# Mutating a minibinder against a bacterial phosphatase

The target is D,D-heptose 1,7-bisphosphate phosphatase from Marinobacter.

Target sequence: MLIILDRDGVINEYDGNYICSADEWHPIPGSVEAVARLCNAGHRIAIATNQSGIARSYFSSDDLDAMHDKLEHLVEAQGGCIDFIAYCPHHPDDHCRCRKPLTGLLDQIRQHFHLASLGGAIMVGDSRKDLEAAHTGGCRAILVRTGNGQDTERHLDARPIPGANVTIYDDLSKFTDALLSAGGW

Starting binder: QASNELLNLREEIIFVHEYSERRQEEERERRRRANGGRDDDDDDKRLRRGYREHRRAVFAEVRDMLAEGPISARELLAFLERSHAAFERTLQ

The two are predicted to dock like this:
């Protein structure tokens, strides 16, 4: 199965401040192991992340590359791997097609895997943008409570996404436990 | 000498990771020596990107090999030696 992960607040710690270097990038406890467990179960892993810090000049594409090298190294040392990383470097005002909640990053991932649709895929995120991108892109939507996820859950109660079914877990590790112990995902 | 022990997917990924990191560090050191013993941050970044992309291709190949049956550490090592040598020729 294809599993698409948001980065900030799902895999790594995120408090709302920009993460501008590999030194500032820190995994959420259990998340790297969860990615490795998903890989070892035969799932394919992609990342879809908004990174407007590039357009804002808070960090360079080389800094982002170093953050992703750190992530991939940690996952590989646990016996997992990440198959593809799609990121949006644009400012919200740039009117690009890739910044979530738009689906351009999901289109890149779909094309990378040579898929006609994402109907069999799962997307895991911590914000409404992630859930809206998943719904529009045809993925099953998972919310985690790490990062912005507690606030996102409260806002969903008040204003649901029409036609979307969202399943909620405390973190990526709990989602992974549920997926790997269930026979019918 | 590489072991004839059969490896599972997790063990193979760790083996590939450790092997590839050693090759990357050897290449970095070779280039540092050719640069008068000085580090070159831009060159190190290019090496990091290149080896990362190569590892992704290697992991895809390893998954394909395992779909056909288990492989030994010796067989994996032989593949990694050929694969990294071919990749490293493209760095020249």
């Amino acid at each position: 199965m294809l599993i698409i992960l948001d980065r900030d607040g799902v895999i790594n710690e995120y408090d709302g401040n920009y993460i501008c270097s590999a030194d500032e990038w820190h995994p959420i406890p259990g998340s790297v192991e969860a990615v490795a467990r998903l890989c070892n179960a035969g799932h394919r892993i992609a990342i879809a992340t908004n990174q407007s810090g590039i357009a804002r000049s808070y960090f360079s594409s080389d800094d982002l590359d170093a953050m992703h090298d750190k992530l991939e190294h940690l996952v590989e040392a646990q016996g997992g791997c990440i198959d593809f990383i799609a990121y949006c470097p644009h400012h919200p005002d740039d009117h690009c097609r890739c910044r979530k909640p738009l689906t351009g990053l999901l289109d890149q991932i779909r094309q990378h895997f040579h898929l006609a649709s994402l109907g069999g895929a799962i997307m895991v995120g911590d914000s409404r943008k992630d859930l809206e991108a998943a719904h529009t892109g045809g993925c099953r939507a998972i919310l985690v409570r790490t990062g912005n996820g507690q606030d996102t859950e409260r806002h969903l109660d008040a204003r649901p996404i029409p036609g979307a079914n969202v399943t909620i877990y405390d973190d990526l590790s709990k989602f992974t436990d549920a997926l790997l112990s269930a026979g019918g995902w | 000498q590489a072991s004839n022990e059969l490896l599972n997917l997790r063990e193979e990924i760790i083996f590939v990771h450790e092997y590839s990191e050693r090759r990357q560090e050897e290449e970095r050191e070779r280039r540092r020596r050719a640069n008068g013993g000085r580090d070159d941050d831009d060159d190190d970044k290019r090496l990091r990107r290149g080896y990362r992309e190569h590892r992704r291709a290697v992991f895809a190949e390893v998954r394909d090999m395992l779909a056909e049956g288990p492989i030994s550490a010796r067989e994996l090592l032989a593949f990694l030696e050929r694969s990294h040598a071919a990749f490293e020729r493209t760095l020249q």

Every structure and binding effect described here is a computational prediction, not a measurement.

## Round 1

Problem: The baseline, or best design so far, is initially the starting binder. What do mutations R48D and F59M do to it?

Solution: The calculation strongly disfavors them. In the baseline, binder R48 forms a salt bridge with target D69, and F59, also on helix 2, rests against target E76 and C81. The variant cannot be placed reliably; reversing a charge and removing an aromatic ring may both contribute.

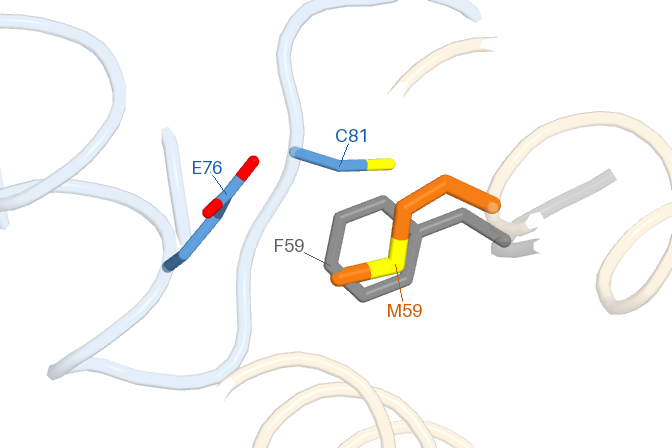
F59M, with the old side chain gray, the new one orange, and target E76 and C81 blue. Throughout, dashed lines are the polar contacts of just the one model drawn; the text goes by what most predictions agree on, which may be fewer bonds.

## Round 2

Problem: How does I13S fare together with R48K?

Solution: The pair is strongly disfavored, and no dependable binding geometry emerges. Binder I13, on helix 1, normally covers target G79 and G80, a job probably ill suited to small, polar serine. Lysine preserves the charge at binder position 48 but has less reach, so either mutation could be responsible.

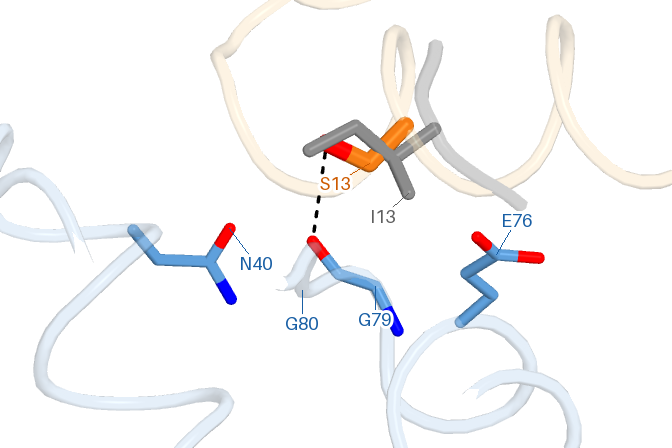
I13S with target N40, E76, G79 and G80.

## Round 3

Problem: What follows from R56V and F59L on helix 2?

Solution: The calculation disfavors the combination. Binder R56 loses its salt bridge to target E72, with valine only grazing E72 and D83. Binder L59 retains target E76 but misses C81. Gains elsewhere apparently fail to compensate: binder I13 reaches target E76, and binder R55 pairs with target D69 and E72.

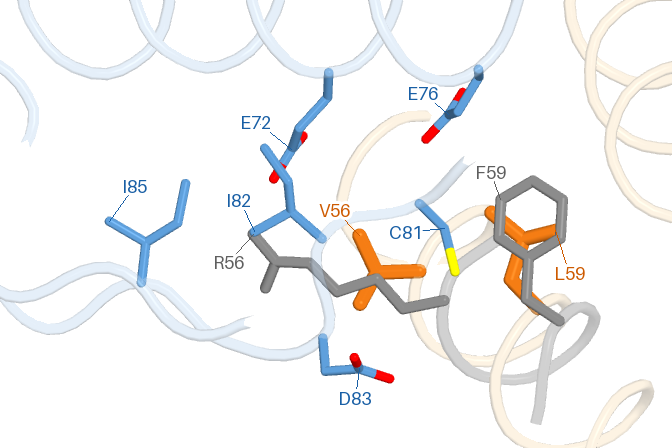
R56V and F59L with target E72, E76, C81 and D83.

## Round 4

Problem: What does R48D do alone?

Solution: It is disfavored. Aspartate hardly reaches target D69, and its negative charge cannot reproduce arginine's salt bridge. The setback is smaller than in round 1, suggesting that F59M adds to the damage there.

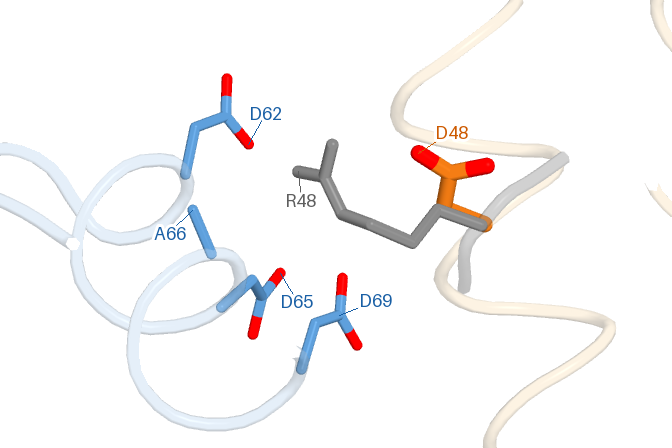
R48D with target D62, D65, A66 and D69.

## Round 5

Problem: Suppose helix 1 receives H17Q and helix 2 receives R63V. What happens?

Solution: The variant is heavily disfavored, and its placement is uncertain. Binder H17 originally lies against target H73 and E76, hydrogen-bonding to the latter. Binder R63 pairs with target D83, though close to the target's positive R44. Valine would remove both attraction and repulsion, but its effect cannot be separated from glutamine's.

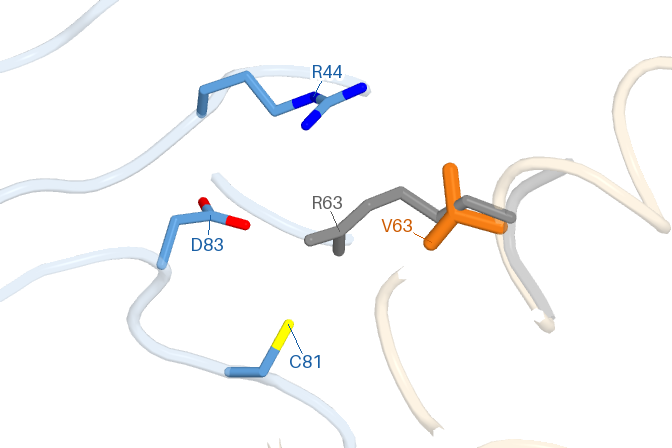
R63V, overlaid on the baseline pose, with target R44, C81 and D83.

## Round 6

Problem: How does the binder respond to E21I with K45Y?

Solution: The calculation strongly disfavors this pair and finds no convincing complex. In the baseline, binder E21 on helix 1 hydrogen-bonds to target H73, while binder K45 on helix 2 forms a salt bridge with target D62. Neither replacement can reproduce its predecessor's bond, although which loss matters is unresolved.

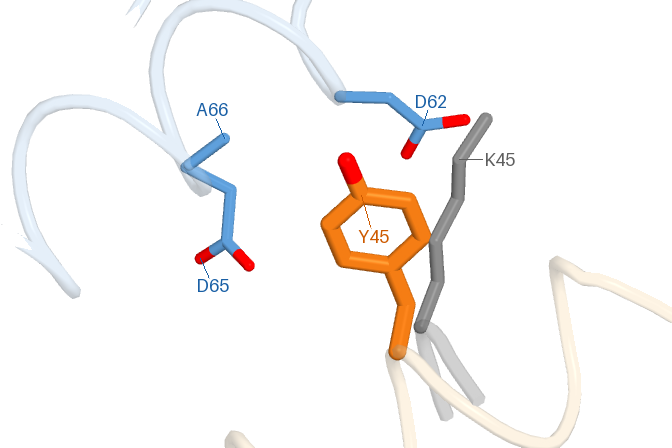
K45Y, overlaid on the baseline pose, with target D62, D65 and A66.

## Round 7

Problem: What is the effect of R48H?

Solution: Histidine is disfavored. It still lies against target D69, but a hydrogen bond replaces the salt bridge. Since histidine is shorter and mostly neutral, this result and R48D suggest that the site prefers a long, positive side chain.

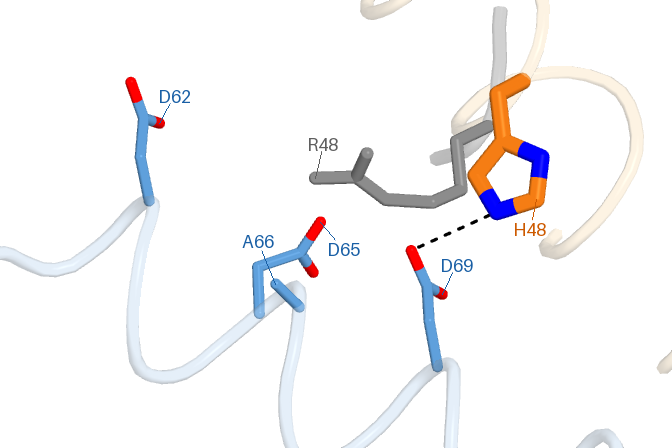
R48H with target D62, D65, A66 and D69.

## Round 8

Problem: How does L9P, on helix 1, compare with the baseline?

Solution: It is disfavored by the calculation. Leucine brushes target C39 and N40, whereas proline makes no lasting contact. Proline also lacks the backbone hydrogen-bond donor that helices use, so it may unsettle this one.

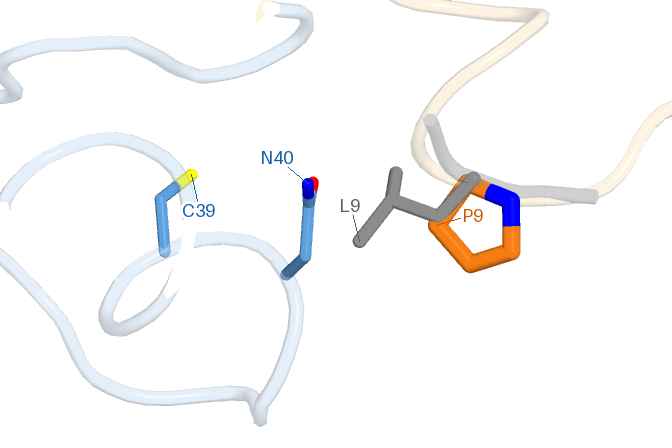
L9P with target C39 and N40.

## Round 9

Problem: One position along, what does R10T do?

Solution: Threonine is strongly disfavored, leaving the binder without a trustworthy placement. The original arginine leans on target N40. A short, branched side chain probably cannot span that distance and is less comfortable in a helix.

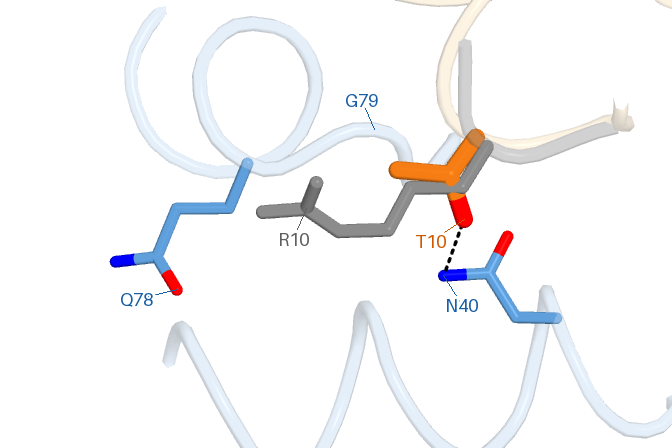
R10T with target N40, Q78 and G79.

## Round 10

Problem: What comes of combining L9F with A60E?

Solution: The calculation favors the pair, and both enter the baseline. The larger phenylalanine turns a glancing touch into packing against target C39 and N40, and neighboring binder R10 gains a backbone hydrogen bond to N40. On helix 2, where alanine makes no lasting contact, binder E60 forms a salt bridge with target R44 despite the target's nearby acidic D83. Either mutation, or both, could supply the gain.

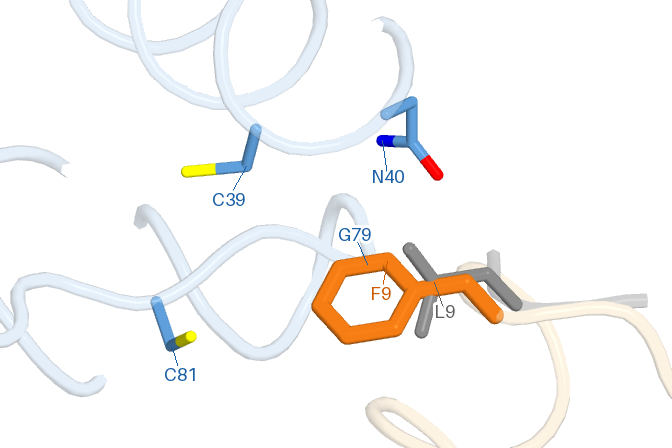
L9F with target C39, N40, G79 and C81.

## Round 11

Problem: How do E21D and R55V affect the updated baseline?

Solution: Together they are strongly disfavored, with no reliable complex to inspect. Binder E21 now only skims target H73, whereas binder R55, on helix 2, forms a salt bridge with target E76. Losing that bridge is a plausible cause, though it is not tested alone.

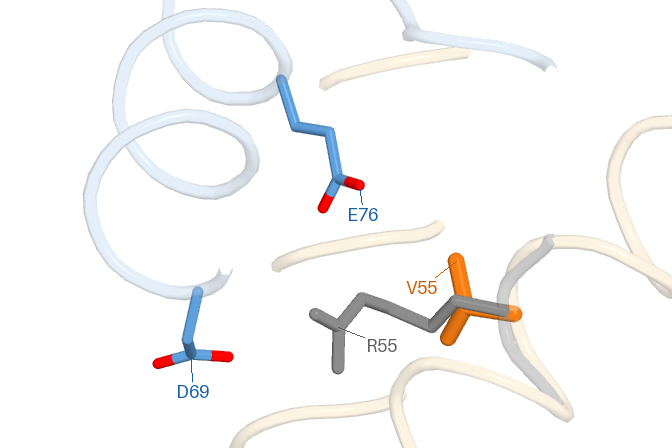
R55V, overlaid on the baseline pose, with target D69 and E76.

## Round 12

Problem: What happens with L66R on helix 2?

Solution: The calculation strongly disfavors it. Leucine has no persistent target contact; arginine hydrogen-bonds to the backbone of target N40, and the binder shifts. Binder F9 leaves target C39, binder I13 leaves target G80, and binder R10 trades its backbone hydrogen bond with target N40 for a bond to Q78. Target E76 gains a salt bridge from binder R52 but also lies near the binder's negative E21. The new bonds seem not to repay the disruption.

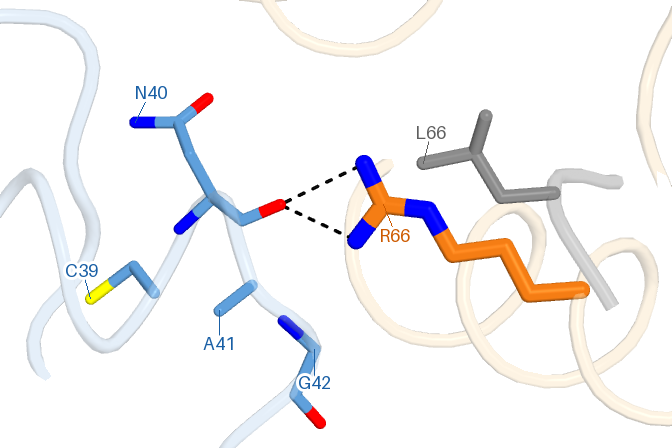
L66R, with the old binder overlaid on the new pose, near target C39, N40, A41 and G42.

## Round 13

Problem: How do two tyrosines, R10Y and F59Y, fare?

Solution: They are heavily disfavored, and the binding geometry becomes uncertain. Baseline R10 fits against target N40 and G79, with hydrogen bonds to N40 and Q78 that a rigid ring may not preserve. F59Y adds a hydroxyl where the binder meets target E76 and C81, possibly crowding that spot. The two effects remain entangled.

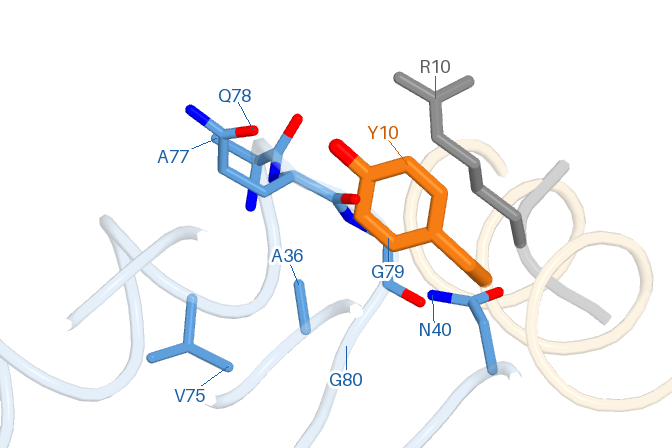
R10Y, overlaid on the baseline pose, with target N40, Q78, G79 and G80.

## Round 14

Problem: What do E21V on helix 1 and G50A on helix 2 do?

Solution: This pair is favored and joins the baseline. The contacts do not explain why: binder position 21 grazes target H73 before and after, and binder position 50 never holds a contact. Alanine may stabilize the helix, or shedding a negative charge may suit this acidic surface.

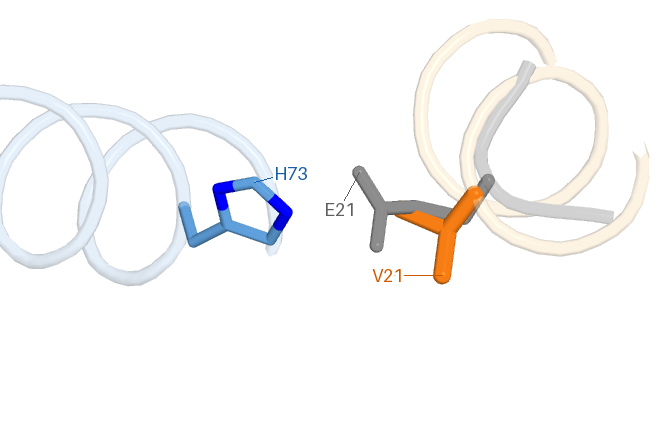
E21V with target H73.

## Round 15

Problem: What is the consequence of K45A?

Solution: The calculation is essentially indifferent, so the baseline keeps lysine. Its packing against target D62 dwindles to a faint touch with alanine, suggesting that this contact contributes little.

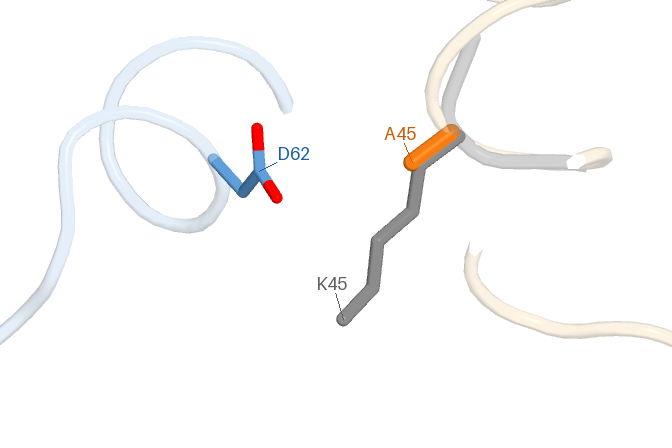
K45A with target D62.

## Round 16

Problem: How does E60Y perform?

Solution: Tyrosine is strongly disfavored. It settles against target C81 and D83 and hydrogen-bonds to D83, but the salt bridge to target R44 disappears. Binder R10 and R56 gain hydrogen bonds to target Q78 and I82, respectively, while binder F9, R10 and I13 lose packing on target C39, N40 and G80. Those losses probably outweigh the additions.

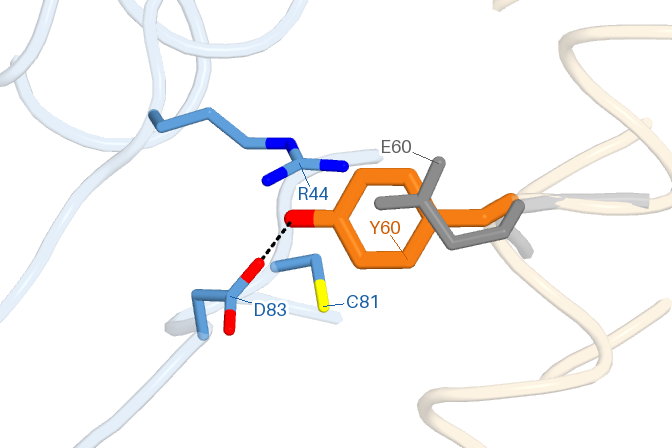
E60Y, with the old binder overlaid on the new pose, near target R44, C81 and D83.

## Round 17

Problem: What does L66R do on the current baseline?

Solution: The calculation favors it, and it is kept. Neither leucine nor arginine holds a target contact here, although binder R10 gains a hydrogen bond to the backbone of target Q78. The baseline differs from that of round 12 only by E21V and G50A, so context may matter, but the contacts offer no clear explanation for the reversal.

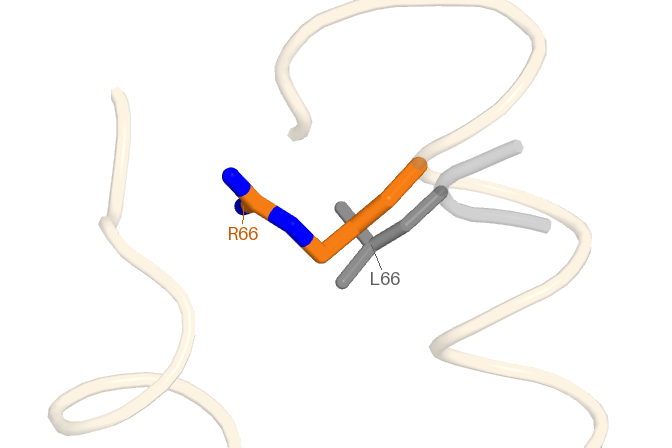
L66R, with no target residue close enough to draw.

## What this target wants

The best design carries L9F, E21V, G50A, A60E and L66R. The calculation strongly favors it over the start and models its interface with confidence.

Final binder: QASNELLNFREEIIFVHEYSVRRQEEERERRRRANGGRDDDDDDKRLRRAYREHRRAVFEEVRDMRAEGPISARELLAFLERSHAAFERTLQ

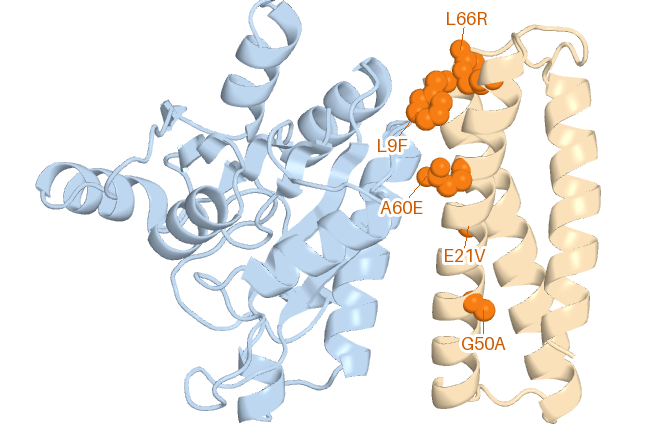
The final complex, with the target pale blue, the binder pale orange and the mutated side chains as orange spheres.

On helix 2, the predictions favor long, positive side chains facing the target's acidic D62, D65, D69, E72 and E76. Binder R48, R49, R52, R55 and R56 supply them, with the clearest evidence for R48; K45 appears dispensable. Farther along, binder F59 covers target E76 and C81, while binder E60 and R63 meet opposite charges on target R44 and D83. Every variant replacing F59 is disfavored, though each includes a second mutation.

On helix 1, the favored design packs closely: aromatic F9 on target C39, long R10 between target N40 and Q78, hydrophobic I13 and I14 over the target's Q78–G80 stretch, and H17 hydrogen-bonded to target E76. Binder V21, A50 and R66 may act indirectly, and R66 is favored in only one of its two settings.

The predictions argue against acidic or shorter residues at binder position 48, proline at 9, threonine at 10 and tyrosine at 60. They also caution against new contacts that come at the cost of helix 1 packing.